The target is a J domain-containing protein from Archangiaceae.

Target sequence: MSQDAPPDQTPPPNPFEVLGLQGTEDLPAIRKAFLRIAAQSHPDRLRTRPPEEKAQALEVFLAAKKAFETLSQPDKRREWSEKMAPAKLRPSIPVRPGSAPTPAFGVPVYVPSPRPPPDTAAQQLYKLGMLALEAQDYGKALGMFSRAARLLPTPRYQAMELVCRGHQYLSTRFFDRARESFEQALQLHPECREARASLELVDKQSGRYLKGR

Starting minibinder sequence: QRIRMFPIIRQGDDTVTVEANLIIFDDDPDLRPFVSVTTEFDRRGRPLRGTSFLPPGVEAEAFAEPESPSILQVGVEVERNDRFTILPFRVRLQ

Structure prediction before any mutation:
């Protein structure tokens, strides 16, 4: 008997999250989010889909409708908005009120010595990105270069991000976007040999694809 | 990350409207961000107008390039949590 014998029901998902919202939206924005989901999930628009996808789309629509009805009630909207904010925060160290620094008396001594981001971790991520690129795993390489560029923003790392994006466009046959990504990489880092080689590859593949049709 | 897309295609006389609706399946089972990108393209794949609903931390865009006089190659790109995904499909122009 599939009665869900443990009647302990999972707590309902936050209705702001069901609608893909942050919890700060007003009712017109909430209505717009729901209507967008409703238009996409309507059975007439999904007739050609497999039955599994239709069932999932109906589930999405019903969840979105319930979320909208809940958030249409101002008391419920406020209640759920308050639950949204703390769910995304993870306090690592509590802030003690008595620890606030006191401004120094007199003339402050300015020492202009901004510390650059740690470059050792960035160099390790860059090396991992290059290994993934050599293996033609452009998704993994992009992730490594993106993290490296966040730690140490340099033209080389940022150009390599664009090289990886360009190859993902190329693998899905978006030749114009691939070319644009590689050209932008060269604008940031003119010495990027990977971008230059990739541009040559795009020109060869797009010319063959368009001419051989 | 796993992304499920529910595209709806509407064809006008000289335009194609792509309504891309996406659910992102985060590793956290409580997070299922919904993304919507609607873009109207001309027959050459140039964007004419569009709207989007992008939750925090999500970037997404629909784009198109002509593959032939009768086929547009459409892509929806999504970026979240340092992951970049392109969801391609073709639209036959009528």
């Amino acid at each position: 008997m599939s009665q869900d014998a443990p009647p302990d029901q999972t707590p309902p998902p936050n209705p702001f999250e069901v609608l893909g919202l942050q919890g700060t939206e007003d009712l017109p924005a909430i209505r717009k989010a729901f209507l967008r989901i409703a238009a996409q999930s309507h059975p007439d628009r999904l007739r050609t889909r497999p039955p599994e996808e239709k069932a999932q789309a109906l589930e999405v629509f019903l969840a979105a409708k319930k979320a909208f009805e809940t958030l249409s009630q101002p008391d419920k909207r406020r209640e759920w908005s308050e639950k949204m904010a703390p769910a995304k925060l993870r306090p690592s160290i509590p802030v003690r009120p008595g620890s606030a620094p006191t401004p120094a008396f007199g003339v402050p001594v300015y020492v202009p010595s901004p510390r650059p981001p740690p470059d050792t971790a960035a160099q390790q991520l860059y090396k991992l990105g290059m290994l993934a690129l050599e293996a033609q795993d452009y998704g993994k390489a992009l992730g490594m270069f993106s993290r490296a560029a966040r730690l140490l923003p340099t033209p080389r790392y940022q150009a390599m991000e664009l090289v990886c994006r360009g190859h993902q466009y190329l693998s899905t046959r978006f030749f114009d976007r691939a070319r644009e990504s590689f050209e932008q990489a060269l604008q940031l880092h003119p010495e990027c040999r990977e971008a230059r080689a990739s541009l040559e590859l795009v020109d060869k593949q797009s010319g063959r694809y368009l001419k051989g049709r | 990350q796993r992304i499920r897309m529910f595209p709806i295609i509407r064809q006008g006389d000289d335009t194609v409207t792509v309504e891309a609706n996406l659910i992102i399946f985060d590793d956290d089972p409580d997070l299922r961000p919904f993304v919507s990108v609607t873009t109207e393209f001309d027959r050459r794949g140039r964007p004419l107008r569009g709207t989007s609903f992008l939750p925090p931390g999500v970037e997404a865009e629909a784009f198109a390039e002509p593959e032939s006089p009768s086929i547009l190659q459409v892509g929806v790109e999504v970026e979240r949590n340092d992951r970049f995904t392109i969801l391609p499909f073709r639209v036959r122009l009528q």

Every structure and binding outcome here is a computed prediction, not a measurement.

Is predicted binding lower or higher after the binder substitution Q73->R, with the starting design as the reference?

Result: Neither; essentially the same. On binder strand 6, arginine does what glutamine did, hydrogen bonding to the backbone of target T172 and resting against target F174. Elsewhere, binder E65 loses a backbone hydrogen bond to target F175, and binder R90 nears the like-charged target R213. The reference stays.

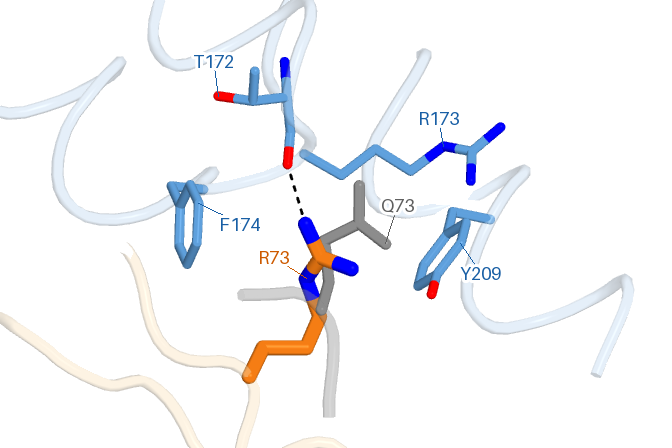
Q73->R near target T172, R173 and F174, with the old side chain gray, the new one orange and target residues blue. The close-ups each come from a single predicted structure, whose polar contacts are dashed; the discussion ignores those that don't recur across predictions.

Does F63->E favour or disfavour binding to the target?

Result: It strongly disfavours predicted binding. Binder F63, on strand 5, lies against target Y169, F174 and R177, whereas the mutant cannot be placed reliably on the target. Glutamate could in principle pair with arginine, but probably cannot replace a ring among aromatic neighbours.

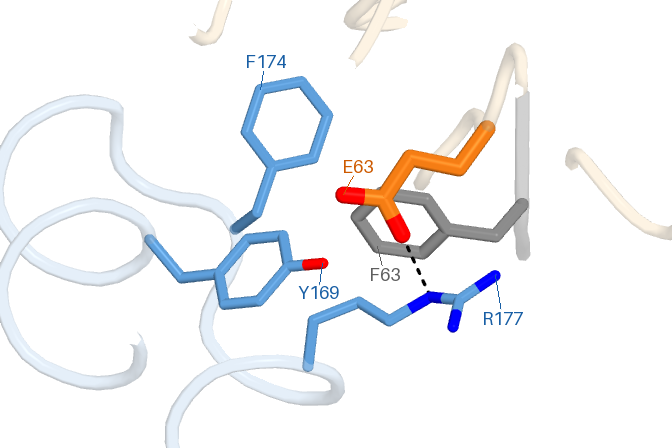
F63->E with target Y169, F174 and R177.

How would F34->Y change the interaction with the target?

Result: It likely wouldn't change it. Binder F34, on strand 3, has no consistent target contact. Tyrosine reaches the target's own F34, L35 and F68, but these new contacts bring no predicted gain, and the substitution is not kept.

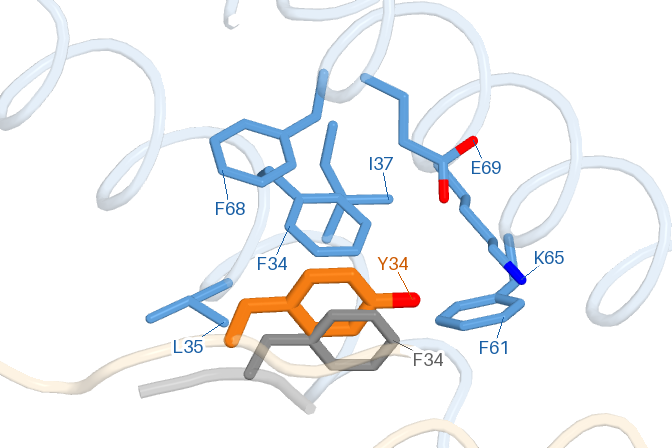
Binder F34->Y near target F34, L35 and F68.

Does binding survive I86->M intact?

Result: No, it is predicted to weaken greatly. Binder I86, on strand 7, sits against target Q168, Y169, T172 and F174. Methionine keeps only T172 and F174, and the binder shifts. Branched isoleucine seems to fit this spot better than a longer, flexible chain.

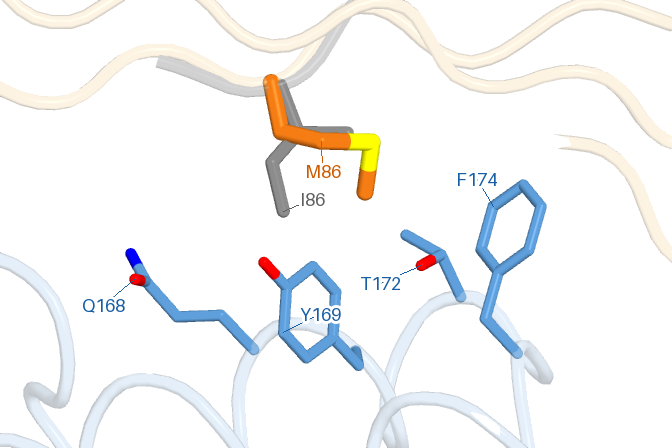
I86->M with target Q168, Y169, T172 and F174.

Is predicted binding lower or higher after F84->W?

Result: Much lower. Binder F84, also on strand 7, nestles among target L142, R165, Q168 and Y169. Tryptophan touches the same residues but the binder moves, suggesting that the larger ring is awkward to accommodate.

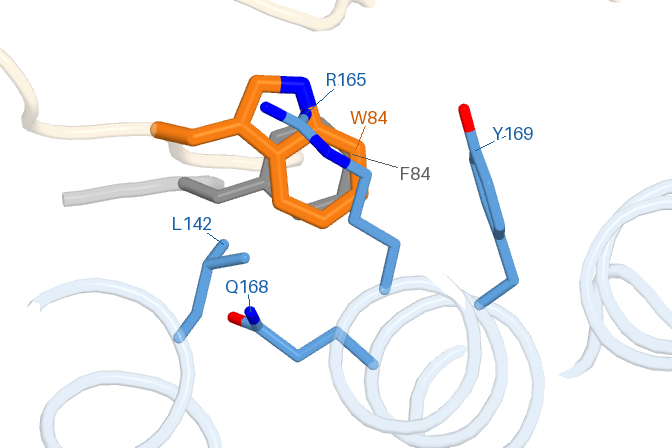
F84->W with target L142, R165, Q168 and Y169.

Do I8->V and E77->K together favour or disfavour binding?

Result: They disfavour it in the prediction. Binder position 8, on strand 1, makes no lasting target contact with either side chain. Binder E77, on strand 6, hydrogen bonds to target Y169 and forms a salt bridge with target R177. Lysine loses both and sets a positive charge beside R177, and the binder shifts. Charge reversal is the likelier cause, though neither substitution is tested alone.

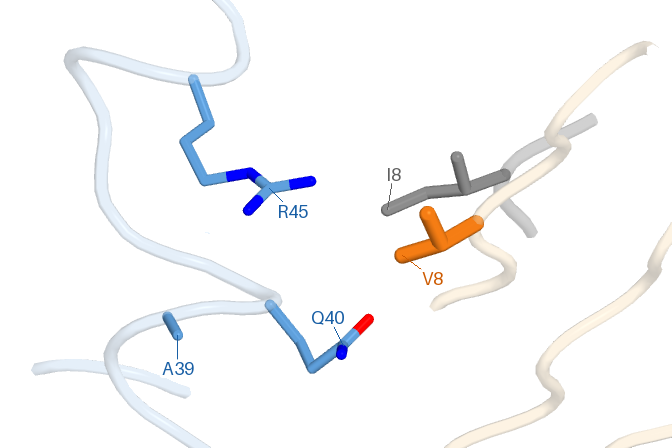
I8->V near target A39, Q40 and R45.

How would L31->Y with S36->E change the interaction?

Result: It is expected to weaken. Neither binder position 31, in a loop, nor 36, on strand 3, holds a contact with the target before or after. The mutant adopts a different pose, which these residues' contacts do not explain.

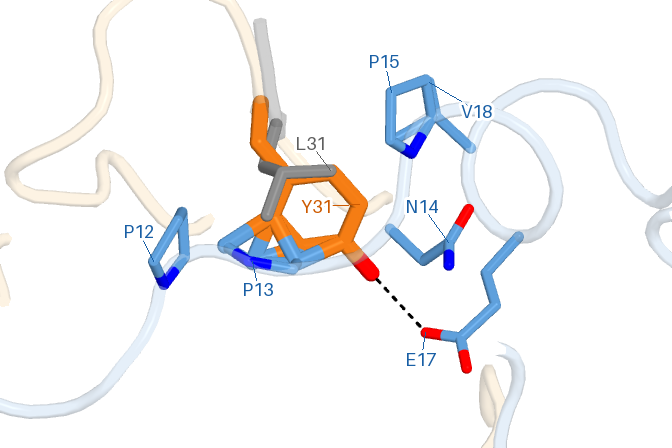
L31->Y near target P12, P13, N14 and P15.

Does binding survive F63->Y intact?

Result: No, predicted binding falls sharply. Tyrosine still meets target Y169, F174 and R177, but the binder shifts and its E77 loses the salt bridge to R177. Even one added hydroxyl appears too much for a site that suits a plain nonpolar ring.

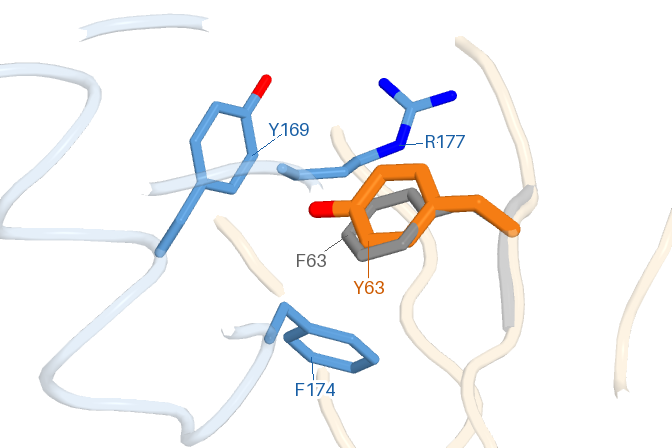
F63->Y with target Y169, F174 and R177.

Is predicted binding lower or higher after V74->K?

Result: Far lower. Binder V74, on strand 6, only grazes target F174, yet the lysine mutant has no dependable placement. So small a contact hardly explains the loss; a long, charged side chain may crowd the interface or disturb the binder's sheet.

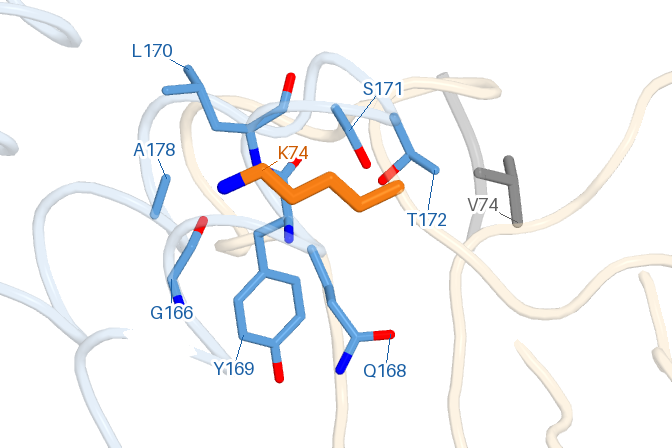
V74->K near target Y169, L170, S171 and T172.

Does combining I8->V with F84->W favour or disfavour binding?

Result: It disfavours predicted binding. Binder position 8 again stays clear of the target. W84 retains the phenylalanine's neighbours, but the binder shifts and its I86 comes off target T172 and F174, consistent with extra bulk unseating strand 7. The contacts do not explain why the loss is milder than with F84->W alone.

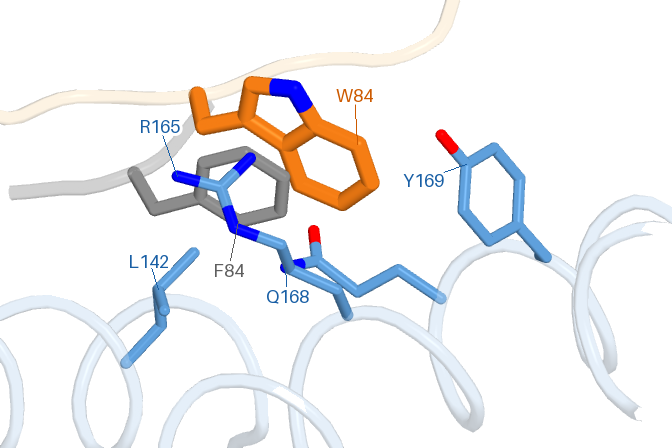
F84->W with target L142, R165, Q168 and Y169.

How would I86->R change the interaction?

Result: It would weaken it greatly, according to the prediction. Isoleucine's contacts with target Q168, Y169, T172 and F174 give way to a complex with no well-defined arrangement. As with methionine, length is probably unwelcome, and arginine also brings charge to a site suited to nonpolar packing.

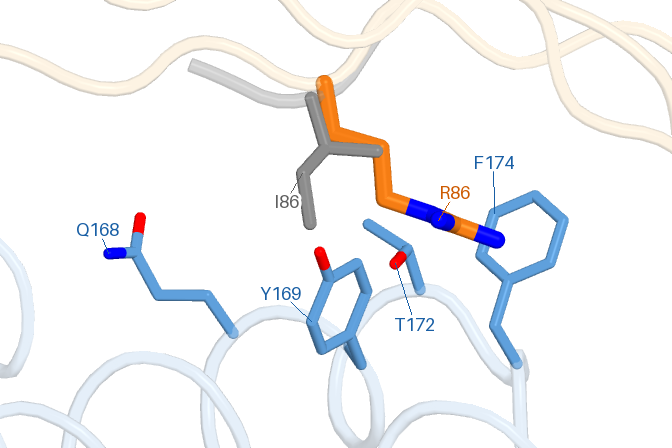
I86->R with target Q168, Y169, T172 and F174.

Does binding survive F6->M with R90->D intact?

Result: Yes, and it is predicted to improve. On binder strand 1, F6 has no regular target contact, while methionine settles against target L46 and A57 as the binder shifts. Position 90, on binder strand 7, holds no contact as either residue, although aspartate may suit the arginine-rich target surface better. Neither substitution can take sole credit. Both are carried forward in the new reference.

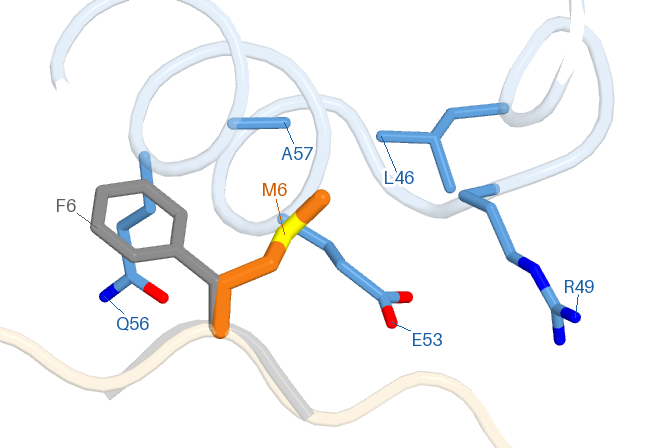
F6->M near target L46, E53, Q56 and A57.

Is predicted binding lower or higher after F34->V with F63->D?

Result: Much lower. Binder F34, which in this reference touches target I37 and V60, becomes a valine that just brushes target Q40. Binder D63 forms a salt bridge with target R177 but gives up the ring's contacts with Y169 and F174. The binder shifts, its E77 loses R177, and its P88 leaves target T172 and F174. Position 63 is the likelier cause, given the earlier mutants there, and its new salt bridge does not rescue the design.

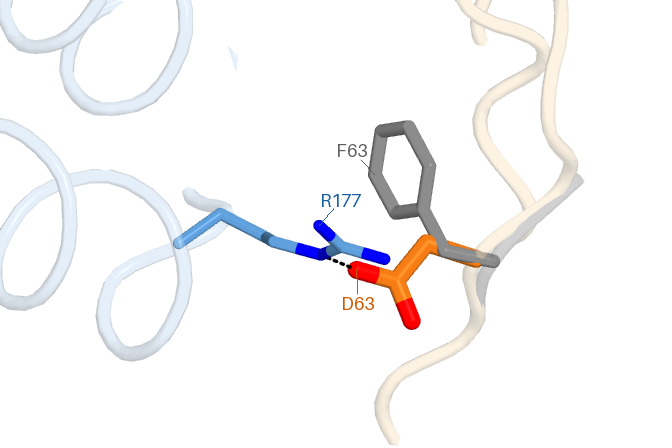
F63->D with target R177.

Do E77->D and I86->M together favour or disfavour binding?

Result: They are predicted to disfavour it. Binder D77 keeps the hydrogen bond to target Y169 and the salt bridge to R177, while binder M86 loses target Q168. The binder shifts, and its E67 gains a salt bridge with target R173, to no net benefit. Methionine, already unfavourable alone, is the main suspect.

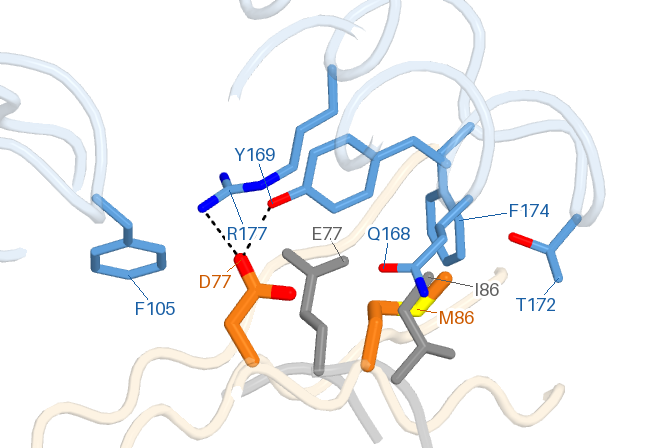
E77->D and I86->M with target Q168, Y169, T172, F174 and R177.

How would E65->H with F84->L change the interaction?

Result: It would be expected to weaken. Binder E65, on strand 5, hydrogen bonds to the backbone of target F175, D176 and R177, despite the nearby negative charge of D176. Histidine loses these bonds and touches only F174. Binder L84 gains a backbone hydrogen bond to target Q168 but no longer reaches L142 or Y169, and the mutant binds in a different pose. Either loss could be responsible.

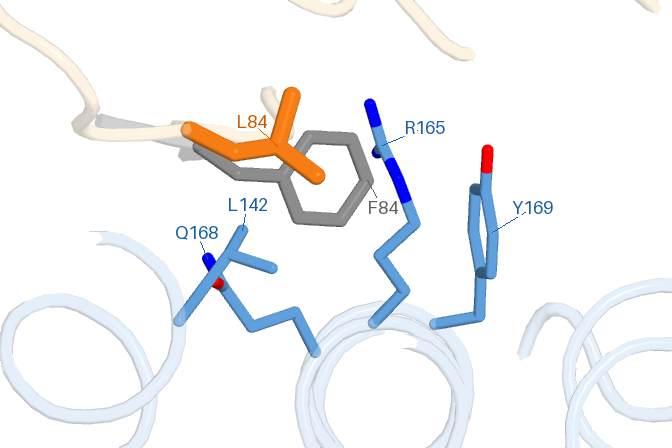
F84->L with target L142, R165, Q168 and Y169.

Does binding survive M6->Q with L31->K intact?

Result: Yes, predicted binding is about the same. Binder Q6 trades methionine's packing on target L46 and A57 for glancing contact with E53 and Q56. Binder K31 loses leucine's faint contact with target P13, and the pose shifts. This suggests that the M6 contacts are dispensable. The reference keeps M6 and L31.

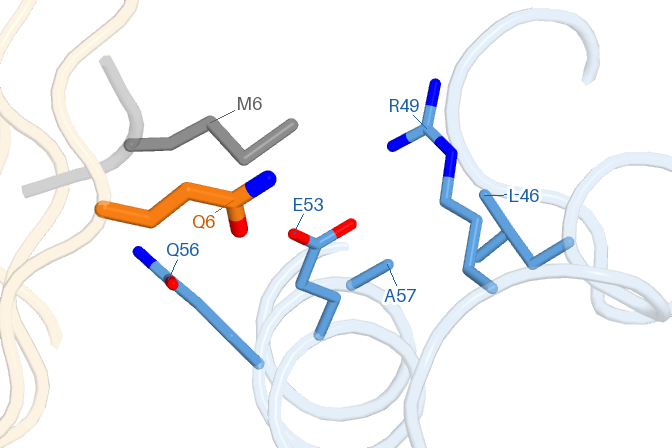
M6->Q near target L46, E53, Q56 and A57.

Is predicted binding lower or higher after Q73->R, now alongside M6 and D90?

Result: Higher. Binder R73 preserves the hydrogen bond to the target's T172 backbone and the contact with F174, and also lies against target R173 despite their like charges. The binder shifts, and its E67 forms a salt bridge with R173, which may offset the repulsion. The same substitution was neutral in the starting design, so its value appears to depend on its background. This mutant becomes the reference.

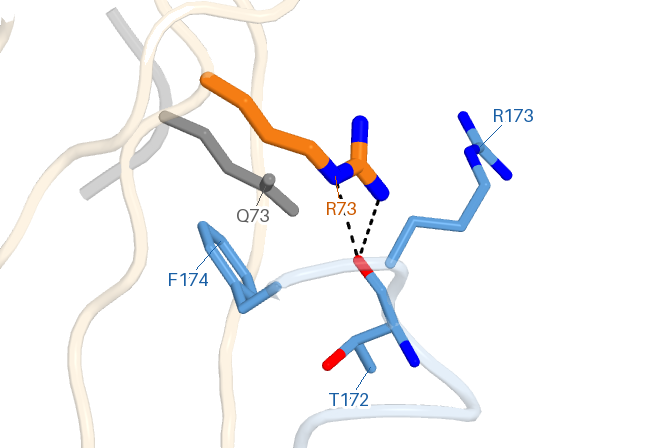
Q73->R with target T172, R173 and F174.

Does E67->R favour or disfavour binding?

Result: It heavily disfavours predicted binding. Binder E67, on strand 5, pairs with target R173 and both hydrogen bonds to and rests on target Y209. With arginine there, no trustworthy pose emerges. The reversal would remove the salt bridge and add positive charge where binder R73 and target R173 already meet.

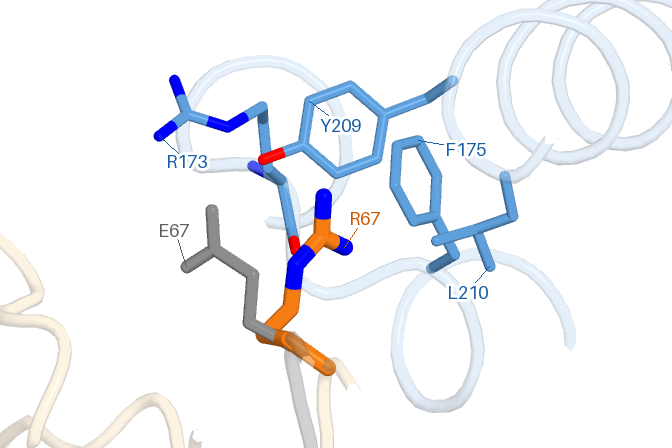
E67->R near target R173, F175 and Y209.

The best design overall carries F6->M, Q73->R and R90->D. It is predicted to bind better than the starting design, through a confidently modelled interface.

Final sequence: QRIRMMPIIRQGDDTVTVEANLIIFDDDPDLRPFVSVTTEFDRRGRPLRGTSFLPPGVEAEAFAEPESPSILRVGVEVERNDRFTILPFDVRLQ

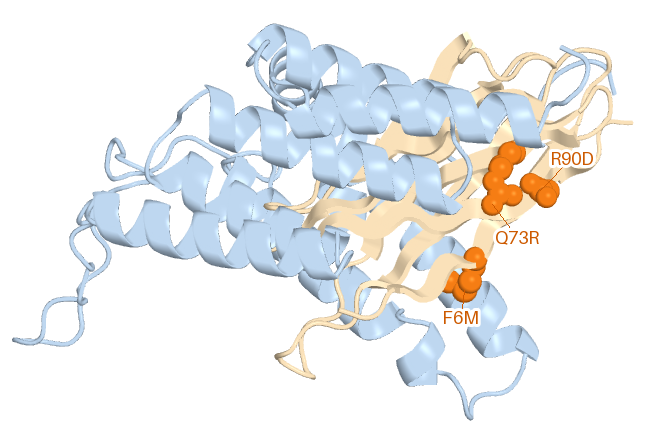
The final complex, with the target pale blue, the binder pale orange and side chains that differ from the start as orange spheres.

The predictions favour a closely fitted nonpolar centre on binder strands 5 to 7. Binder F63 covers target Y169, F174 and R177; F84 sits among target L142, R165, Q168 and Y169; and I86 and P88 lie on target T172 and F174. Phenylalanine is preferred at 63 and 84, and isoleucine at 86, over every alternative tried.

Around this centre, the models favour acidic side chains facing the target's arginines: binder E61 and E77 with R177, E67 with R173, E79 with R165, and D82 with R150, although 61, 79 and 82 are never varied. Binder E65 grips the target backbone from F175 to R177, and arginine at binder 73 helps once M6 and D90 are present.

The predictions argue against positive charge at binder 67, 74, 86 and probably 77, against acids or tyrosine at 63, and against extra bulk at 84 or length at 86. Contacts away from the main site, such as those of binder positions 6 and 34, offer no clear predicted benefit on their own.